A binder for this DUF6455 domain-containing protein from Pleomorphomonadaceae faces a chemically mixed site. Its helices and loops set small and greasy residues beside charged ones, so an antibody must cover nonpolar surface without leaving polar groups stranded. Every structure and outcome here is computed, and none rests on a binding measurement.

Target sequence: MTDRPNIDTAIPHLMGRMASTLGINPAEAFDPATIEAAAERCTHCPDVAACREWLDLAAIRGADRPPELCANHDLFEKAGQIETI

Starting antibody Fv: VH: DVQLQESGPSLVKPSQTLSLTCSVTGDSITSDYWSWIRKFPGNRLEYMGYVSYTGGTKYNPSLKSRISITRDTSKNQYYLDLNSVTTEDTATYYCANEDFEYWGQGTLVTVSA VL: DIVLTQSPATLSVTPGNSVSLSCRASQSVNALLHWYQQKSHESPRLLIKYALIRNSGIPSRFRGRGRGTRFRLSINSVETEDFGMYFCQQLVSVPYTFGGGTKLEIK

The two are predicted to dock like this:
């Protein structure tokens, strides 16, 4: 039995949007402590407007790498893009 | 907690203007995009358009000659006007925020002579 | 307009079994795809945002997958409260179109 933790940790809106844009499902890619730390960084992000603008552009043309402005840049960079079906 | 509530008449005659209000509590309408969506009989959902936090609008091209979405920031409300309605405009109308996490409960508007 | 094609139109399932619903976009929507449940006389309930992320309060038996043009919603061990309509929606460009829906019904 593959027993991944069933994570019901609240994911901030922009964090979820960022992860999905990069092909990452946080509940599958990270343990609960990592998700909580990432959510905390995103909740206190000083640059919400720039994040939203970057995400709006990425929605049109796609993106494989997190922006440098993202508080979770290193985390998402390390996780990489998940291949879709 | 954000809540949205639609209000307006439930019956409108053909050729009249359908006018609806969405009242928003728990957030300022100057901080998000605010949308109107409708559901026709037979379970078809149609996106109608939005008004942005700056007051800019964008409409479904299929409605662009008949639709107007406006807002009143002092009342924290935004509005739908749909001109020259026909029976084909009979639908349940919903308001929703930018990421569609929050929806109003919907209001059925019937267009009938 | 971006067309979203959902299949099957109707899916009959016995509670306890698992199902998978499909949504296909006529062009890439990247990850900007939401999944909704709508029961009779209720507002749409956002289940999965941005293809992958469960909305707050959504049971873990709901799982989204996909990116680009092909998306799936899985429901593991369907419960009786899960029956109803399911819609996908793209958020790339106005009009933010919806799929035609899949009716999940008891077998």
């Amino acid at each position: 039995m593959t027993d991944r933790p069933n994570i019901d940790t609240a994911i901030p809106h922009l964090m979820g949007r960022m992860a999905s844009t990069l092909g990452i499902n946080p509940a599958e890619a990270f343990d609960p402590a990592t998700i909580e730390a990432a959510a905390e960084r995103c909740t206190h992000c000083p640059d919400v407007a720039a994040c939203r603008e970057w995400l709006d552009l990425a929605a049109i043309r796609g993106a494989d790498r997190p922006p440098e402005l993202c508080a979770n840049h290193d985390l998402f960079e390390k996780a990489g893009q998940i291949e879709t079906i | 907690d954000v809540q949205l509530q639609e209000s307006g008449p439930s019956l409108v005659k053909p050729s009249q203007t359908l006018s609806l209000t969405c009242s928003v509590t728990g957030d300022s309408i100057t901080s998000d995009y605010w949308s109107w969506i409708r559901k026709f009989p037979g379970n078809r959902l149609e996106y109608m358009g939005y008004v942005s936090y700056t007051g800019g609008t964008k409409y479904n091209p299929s409605l662009k000659s008949r639709i107007s979405i406006t807002r009143d920031t002092s009342k924290n409300q935004y509005y739908l006007d749909l001109n020259s309605v026909t029976t084909e405009d009979t639908a349940t109308y919903y308001c929703a925020n930018e990421d569609f996490e929050y929806w109003g409960q919907g209001t059925l508007v019937t267009v009938s002579a | 307009d971006i067309v979203l094609t959902q299949s099957p139109a109707t899916l009959s399932v016995t509670p306890g079994n698992s199902v998978s619903l499909s949504c296909r976009a006529s062009q890439s929507v990247n990850a900007l795809l939401h999944w909704y449940q709508q029961k009779s006389h209720e507002s749409p309930r956002l289940l999965i945002k941005y293809a992958l992320i469960r909305n707050s309060g959504i049971p873990s038996r709901f799982r989204g997958r996909g990116r680009g043009t092909r998306f799936r919603l899985s429901i593991n061990s369907v419960e009786t409260e899960d029956f109803g309509m399911y819609f996908c929606q793209q958020l790339v460009s106005v009009p933010y179109t919806f799929g035609g829906g899949t009716k999940l019904e008891i077998k």

Numbering runs sequentially along each chain. Residues marked VH or VL belong to the binder, and all others to the target. Each trial alters the template, meaning the best design so far, which is replaced only when a variant is predicted to improve on it. The starting design has no reliable modelled pose.

## Trial 1: VL 53

Would one expect histidine in place of VL Ile53, a CDR-L2 residue with no established contacts, to weaken binding?

Result: Yes, weaker binding is predicted. The pose remains uncertain, so contacts cannot explain the loss.

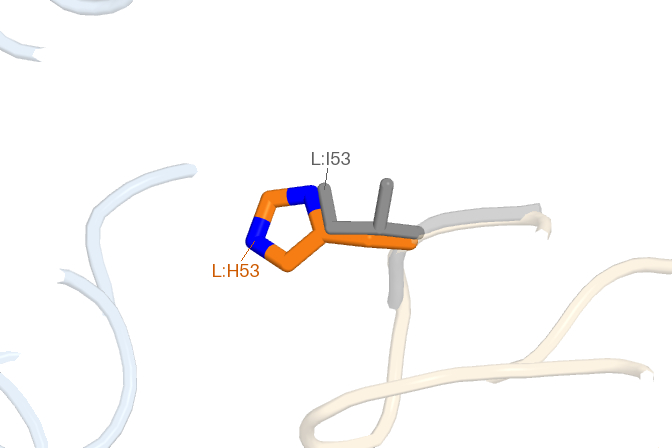
Histidine in place of VL Ile53, with the old binder laid onto the new pose and no target residue near enough to draw; close-ups show old side chains gray, new ones orange and target residues blue. Only one of the repeated predictions is pictured each time, with dashes for its possible hydrogen bonds; the text follows the consensus of the predictions, so the two can differ.

## Trial 2: VL 49, 50, 52 and 53

What is expected from histidine in place of framework VL Lys49, with asparagine, isoleucine and leucine in place of VL Tyr50, Leu52 and Ile53 in CDR-L2? None has known partners yet.

Result: Binding is likely impaired. No dependable pose emerges, and no single mutation can be blamed.

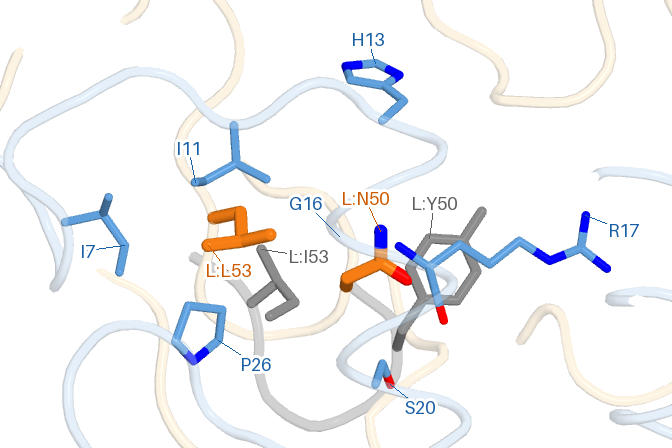
Asparagine and leucine in place of VL Tyr50 and Ile53, with target His13, Arg17, Ser20 and Pro26.

## Trial 3: VL 50

Does histidine in place of VL Tyr50, whose contacts are unresolved, damage the interface?

Result: Yes, binding likely suffers. The ring is smaller and more polar, but without a settled pose the cause is unclear.

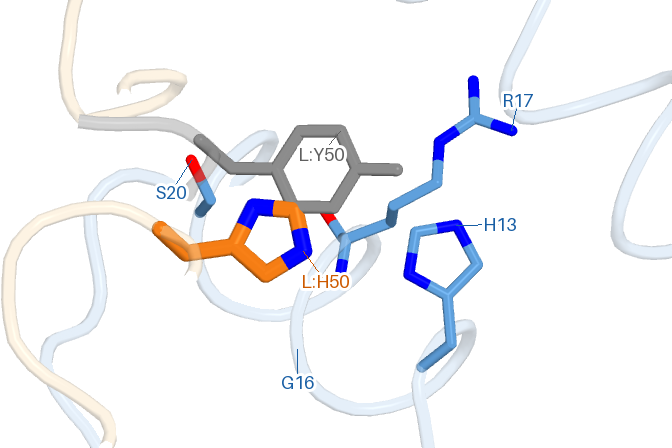
Histidine in place of VL Tyr50, with target His13, Gly16, Arg17 and Ser20.

## Trial 4: VL 50

Is leucine in place of that same VL Tyr50 good or bad for binding?

Result: Bad, by prediction. Exchanging the phenol for an aliphatic side chain leaves the placement uncertain, with no contacts to interpret.

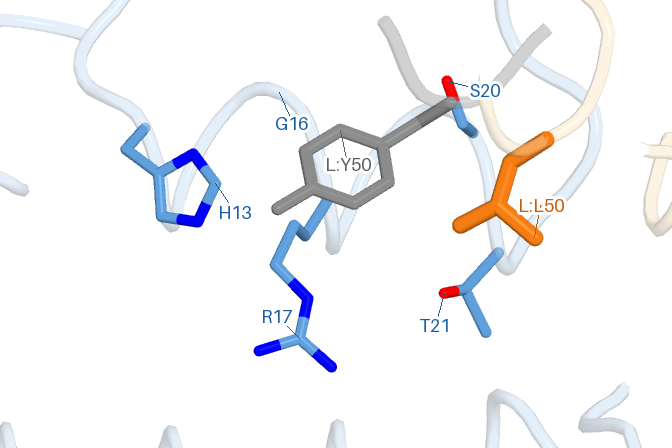
Leucine in place of VL Tyr50, with target His13, Arg17, Ser20 and Thr21.

## Trial 5: VL 56

Is leucine in place of VL Ser56, another CDR-L2 residue without defined contacts, an upgrade or a downgrade?

Result: A predicted upgrade, and the new template. A credible pose appears, with VL Leu56 resting against Thr9. The larger nonpolar side chain may provide a foothold on the target's N-terminal loop.

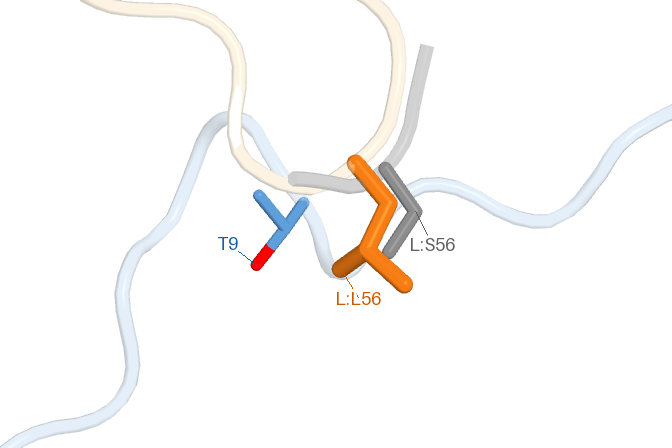
Leucine in place of VL Ser56, with target Thr9.

## Trial 6: VH 99 and VL 50, 52 and 53

This variant has glutamate in place of both VH Asp99 (CDR-H3) and VL Tyr50, valine in place of VL Leu52, and leucine in place of VL Ile53. VH Asp99 and VL Tyr50 hydrogen-bond to His13, and the tyrosine also meets Arg17 and Ser20. VL Leu52 touches Ser20, Gly23, Asn25 and Glu83, while VL Ile53 covers Gly16 and Pro26. Would one anticipate weaker binding?

Result: Yes, far weaker binding is predicted. The pose dissolves, plausibly because several contact residues change at once.

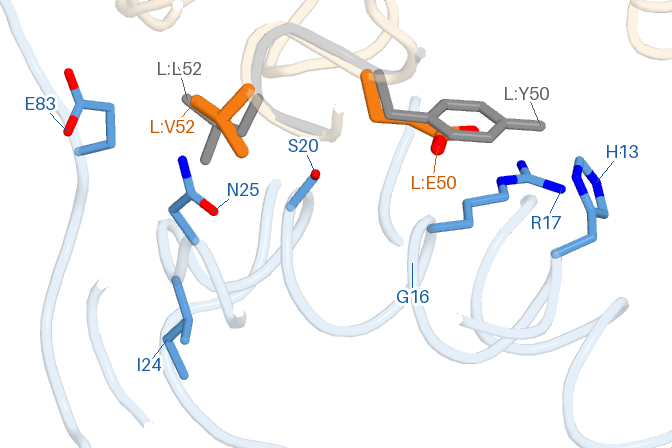
Glutamate and valine in place of VL Tyr50 and Leu52, laid onto the earlier pose, with target His13, Arg17, Ser20 and Asn25.

## Trial 7: VL 53

What is expected from leucine alone in place of VL Ile53, which lies against Gly16 and Pro26?

Result: Binding is likely impaired, and the pose becomes unreliable. The two side chains are isomers, suggesting that shape matters here beyond greasiness.

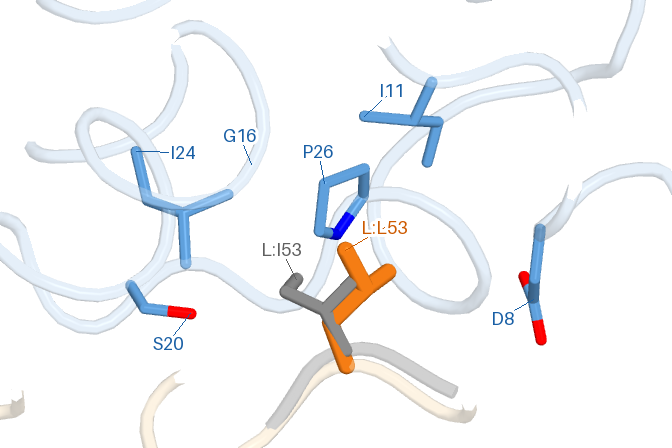
Leucine in place of VL Ile53, with target Gly16, Ser20 and Pro26.

## Trial 8: VL 52

VL Leu52 sits against Ser20, Gly23, Asn25 and Glu83, with its backbone hydrogen-bonded to Asn25. Does phenylalanine in its place harm the interface?

Result: Yes, binding likely suffers. No trustworthy pose remains, perhaps because a rigid ring fits this loop poorly.

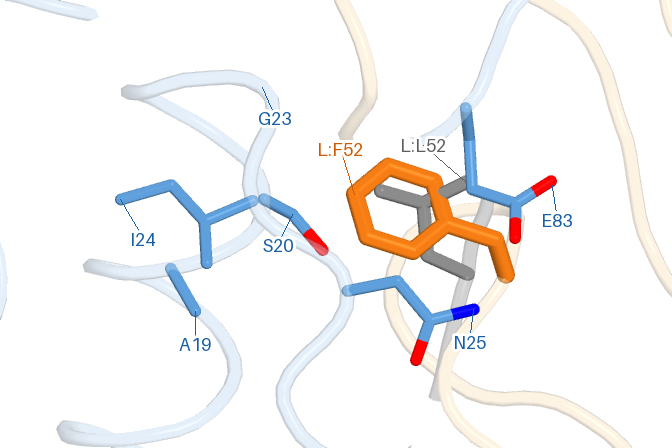
Phenylalanine in place of VL Leu52, with target Ser20, Gly23, Asn25 and Glu83.

## Trial 9: VH 32 and VL 31, 32 and 49

Here glycine stands in place of VH Asp32 (CDR-H1), asparagine and glutamine in place of VL Ala31 and Leu32 (CDR-L1), and tryptophan in place of VL Lys49. VH Asp32 has no lasting contact, VL Ala31 touches Ser20, VL Leu32 touches Ala59, and VL Lys49 grazes Ser20. Good or bad for binding?

Result: Good, by prediction, and all four mutations enter the template. VL Trp49 lies over His13 and Gly16, VL Asn31 hydrogen-bonds to Ser20, VL Gln32 still meets Ala59, and VH Gly32 touches nothing steadily. VL Ile53 gains Ser20, while contacts with Glu83 and some packing on Asn25 disappear. A broad ring may suit the opening that glycine leaves on a helix, though no mutation can be credited alone.

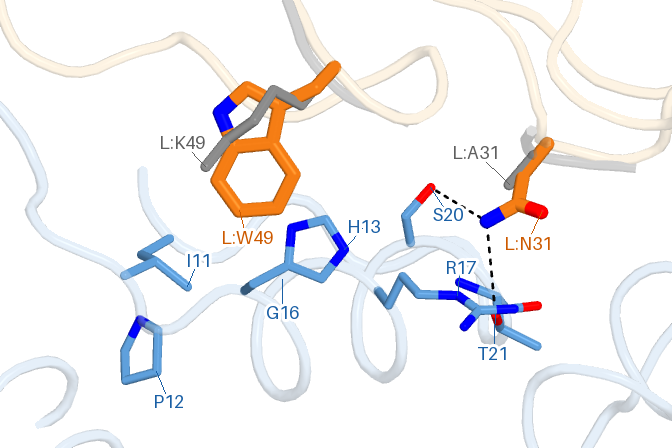
Asparagine and tryptophan in place of VL Ala31 and Lys49, with target His13, Gly16 and Ser20.

## Trial 10: VL 53

VL Ile53 now spans Gly16, Ser20 and Pro26. Is leucine in its place an upgrade or a downgrade?

Result: A predicted downgrade. Leucine keeps Gly16 and Ser20 but loses Pro26. Isoleucine's branch near the backbone may be what fits against the proline.

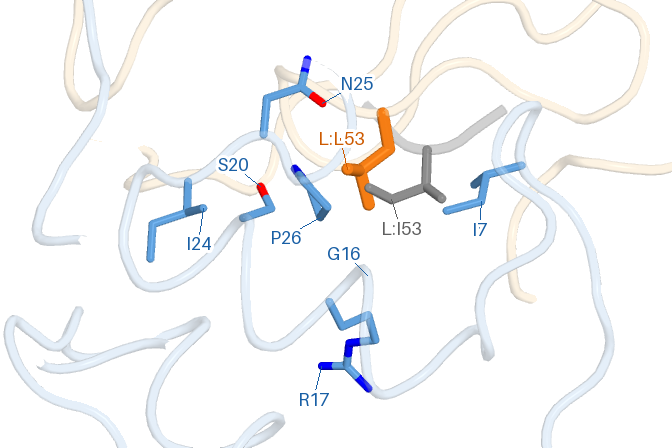
Leucine in place of VL Ile53, with target Gly16, Ser20 and Pro26.

## Trial 11: VL 52

In this template VL Leu52 touches Gly23 and keeps its backbone hydrogen bond to Asn25. Would phenylalanine in its place be expected to bind less well?

Result: Yes, weaker binding is anticipated. The ring contacts Ser20, Gly23, Ile24 and Asn25, and VL Asn31 and Tyr50 gain contacts with Ser20. However, the bond to Asn25 goes, VL Trp49 leaves Gly16, and VL Arg63 stops packing against Glu28. The added bulk seems to cost more than it gains.

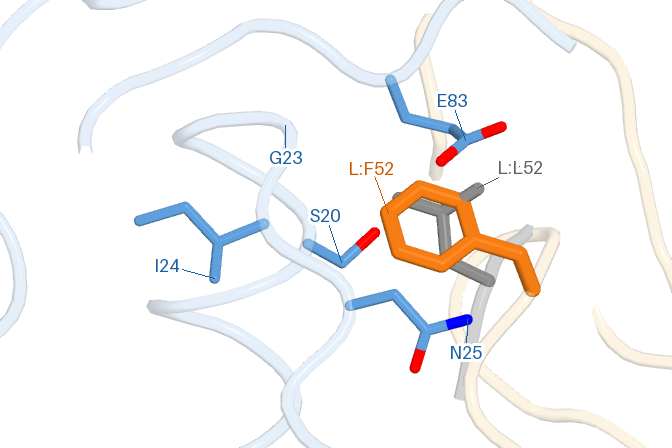
Phenylalanine in place of VL Leu52, with target Ser20, Gly23, Ile24 and Asn25.

## Trial 12: VL 50

VL Tyr50 leans on Arg17 and hydrogen-bonds through its backbone to Ser20. What is expected from leucine in its place?

Result: Binding is likely improved, and the mutation joins the template. Leucine preserves both contacts, VL Leu56 gains Asn6, and VH Asp99 loses its packing against His13. The same mutation fares worse in trial 4, so context matters. Perhaps the smaller side chain pays off once bulky VL Trp49 is next door.

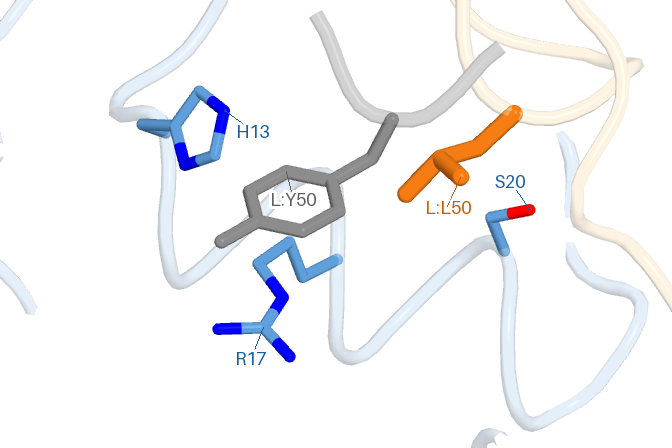
Leucine in place of VL Tyr50, with target His13, Arg17 and Ser20.

## Trial 13: VH 32 and VL 30, 32 and 52

This variant has leucine in place of VH Gly32, and tyrosine, phenylalanine and proline in place of VL Asn30, Gln32 and Leu52. VH Gly32 has no steady partner, VL Asn30 hydrogen-bonds to the backbone of Ala59 and Ile60, and VL Gln32 brushes Ala59. VL Leu52 touches Gly23 and Glu83 and bonds to Asn25. Is the interface damaged?

Result: Yes, binding likely suffers greatly, and the pose is no longer credible. Proline lacks a backbone NH and tyrosine lacks asparagine's amide, so hydrogen bonds may fail in both places, but neither effect is isolated.

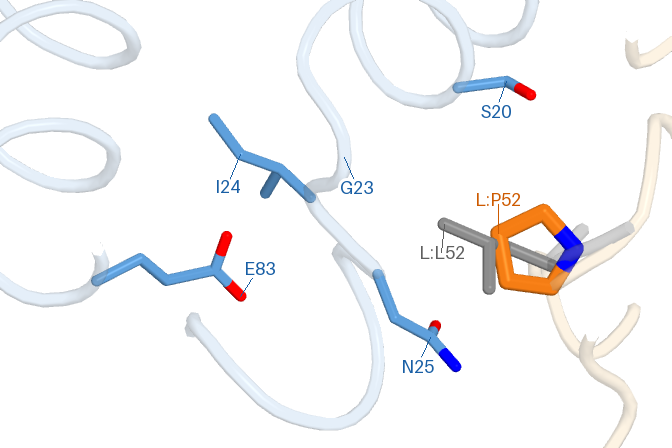
Proline in place of VL Leu52, with target Gly23, Asn25 and Glu83.

## Trial 14: VL 52

Is phenylalanine alone in place of VL Leu52, with its contacts to Gly23, Asn25 and Glu83, good or bad here?

Result: Very bad, by prediction. The binder shifts, and the ring meets Ile24 and Asn25 without the backbone hydrogen bond. VH Glu98 gains His13 and a salt bridge to Arg52, but VL Ile53 loses Ser20 and VL Leu56 loses Asn6. The ring appears to push CDR-L2 out of its seat.

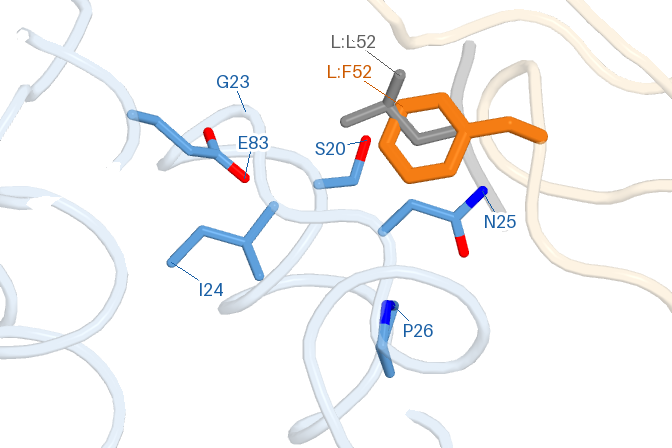
Phenylalanine in place of VL Leu52, with target Gly23, Ile24, Asn25 and Glu83.

## Trial 15: VH 27

VH Asp27, in CDR-H1, has no persistent target contact. Is glutamate in its place an upgrade or a downgrade?

Result: Neither; a sideways move is predicted, and the template stands. Glutamate keeps the charge and also finds no steady partner, which probably explains the indifference.

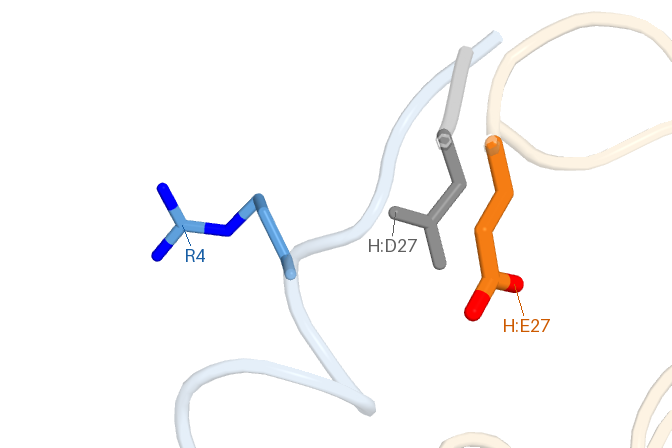
Glutamate in place of VH Asp27, with target Arg4.

## Trial 16: VH 31 and 32, VL 50 and 53

Take threonine and aspartate in place of VH Ser31 and Gly32, neither in steady contact, with tyrosine and leucine in place of VL Leu50 and Ile53. VL Leu50 engages Arg17 and Ser20, and VL Ile53 covers Gly16, Ser20 and Pro26. Would one anticipate weaker binding?

Result: Yes, weaker binding is predicted, with a shifted pose. The VH residues stay unengaged and VL Tyr50 keeps the same partners. VL Leu53 trades Pro26 for Ile7, and VL Trp49 leaves Gly16. New hydrogen bonds from VL Asn31 to Thr21 and VL Arg67 to the Ala63 backbone apparently cannot compensate, though blame cannot be apportioned.

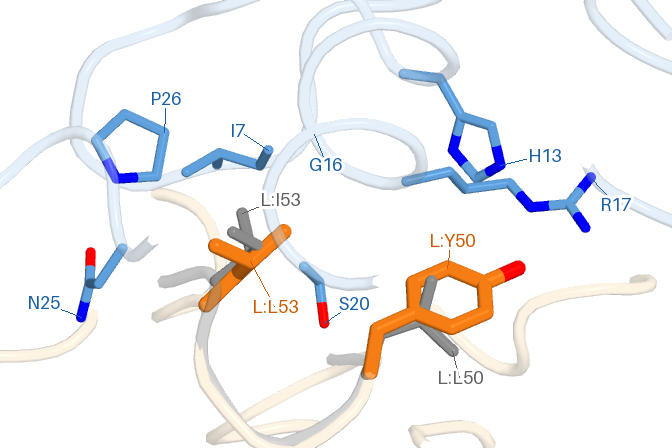
Tyrosine and leucine in place of VL Leu50 and Ile53, with target Ile7, Gly16, Arg17, Ser20 and Pro26.

## Trial 17: VL 92

What is expected from leucine in place of VL Val92, a CDR-L3 residue with no regular contact?

Result: Binding is likely improved, and this becomes the template. Leucine just reaches Ala59 and Ile60, while VL Leu56 lets go of Asn6. The extra length may cover some nonpolar surface, though so light a contact is a tentative explanation.

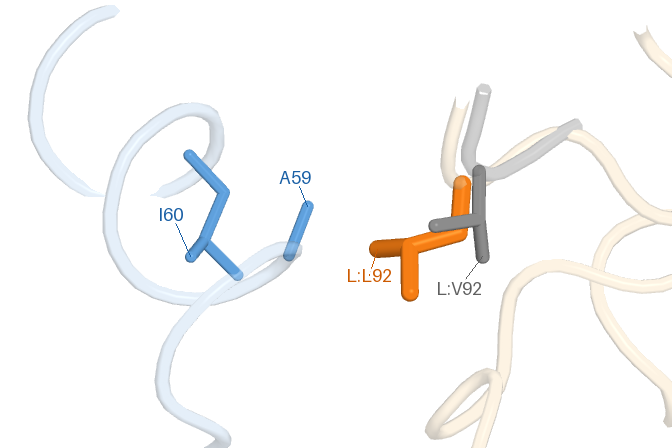
Leucine in place of VL Val92, with target Ala59 and Ile60.

## Trial 18: VL 50

VL Leu50 now nestles against Arg17 and Ser20, with a backbone hydrogen bond to the latter. Does tyrosine in its place hurt the interface?

Result: Yes, binding likely suffers. Tyrosine retains Arg17 and the hydrogen bond but no longer packs against Ser20. As in trial 12, leucine seems the better fit beside VL Trp49.

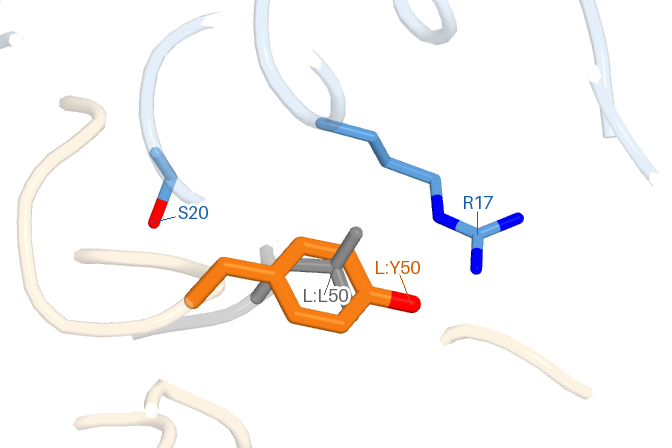
Tyrosine in place of VL Leu50, with target Arg17 and Ser20.

## What does this target want?

The best design is that of trial 17, with a confidently modelled interface and far better predicted binding than the start. It carries the mutations to VH Gly32 and VL Asn31, Gln32, Trp49, Leu50, Leu56 and Leu92.

Final design: VH: DVQLQESGPSLVKPSQTLSLTCSVTGDSITSGYWSWIRKFPGNRLEYMGYVSYTGGTKYNPSLKSRISITRDTSKNQYYLDLNSVTTEDTATYYCANEDFEYWGQGTLVTVSA VL: DIVLTQSPATLSVTPGNSVSLSCRASQSVNNQLHWYQQKSHESPRLLIWLALIRNLGIPSRFRGRGRGTRFRLSINSVETEDFGMYFCQQLLSVPYTFGGGTKLEIK

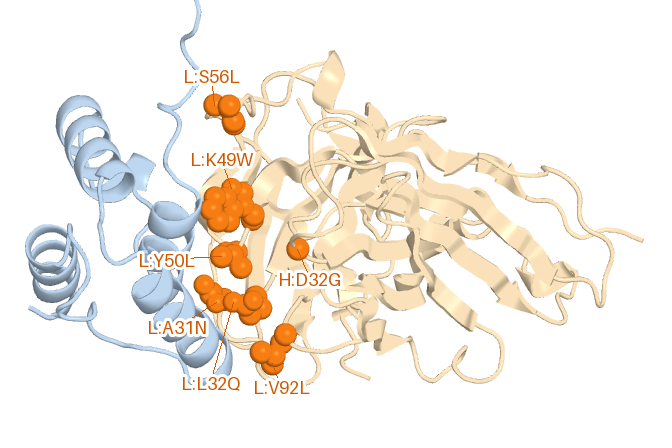
The final complex, with the target pale blue, the binder pale orange and side chains that differ from the start as orange spheres.

The predictions favor an interface carried mainly by VL, with nonpolar side chains along the target helix from His13 to Ser20. VL Trp49 covers His13, Gly16 and Arg17, and beside it leucine is preferred at VL 50. Isoleucine at VL 53 bridges to Pro26, while leucine at VL 52 meets Gly23 and preserves the backbone bond to Asn25. At the edges, leucines at VL 56 and 92 reach Ala10 and the Ala59–Ile60 patch.

Polar partners surround this core, although none is tested alone. VL Asn31 hydrogen-bonds to Ser20, VL Asn30 to the backbone of Ala59 and Ile60, and VL Arg67 to that of Thr21. VL Arg54 and Arg63 form salt bridges with Asp8 and Glu28, and VH Asp99 rests against His13.

The predictions argue against phenylalanine at VL 52, leucine or histidine at VL 53, and tyrosine at VL 50 once VL Trp49 is present. They also discourage bulk that adds contacts at the expense of a backbone hydrogen bond.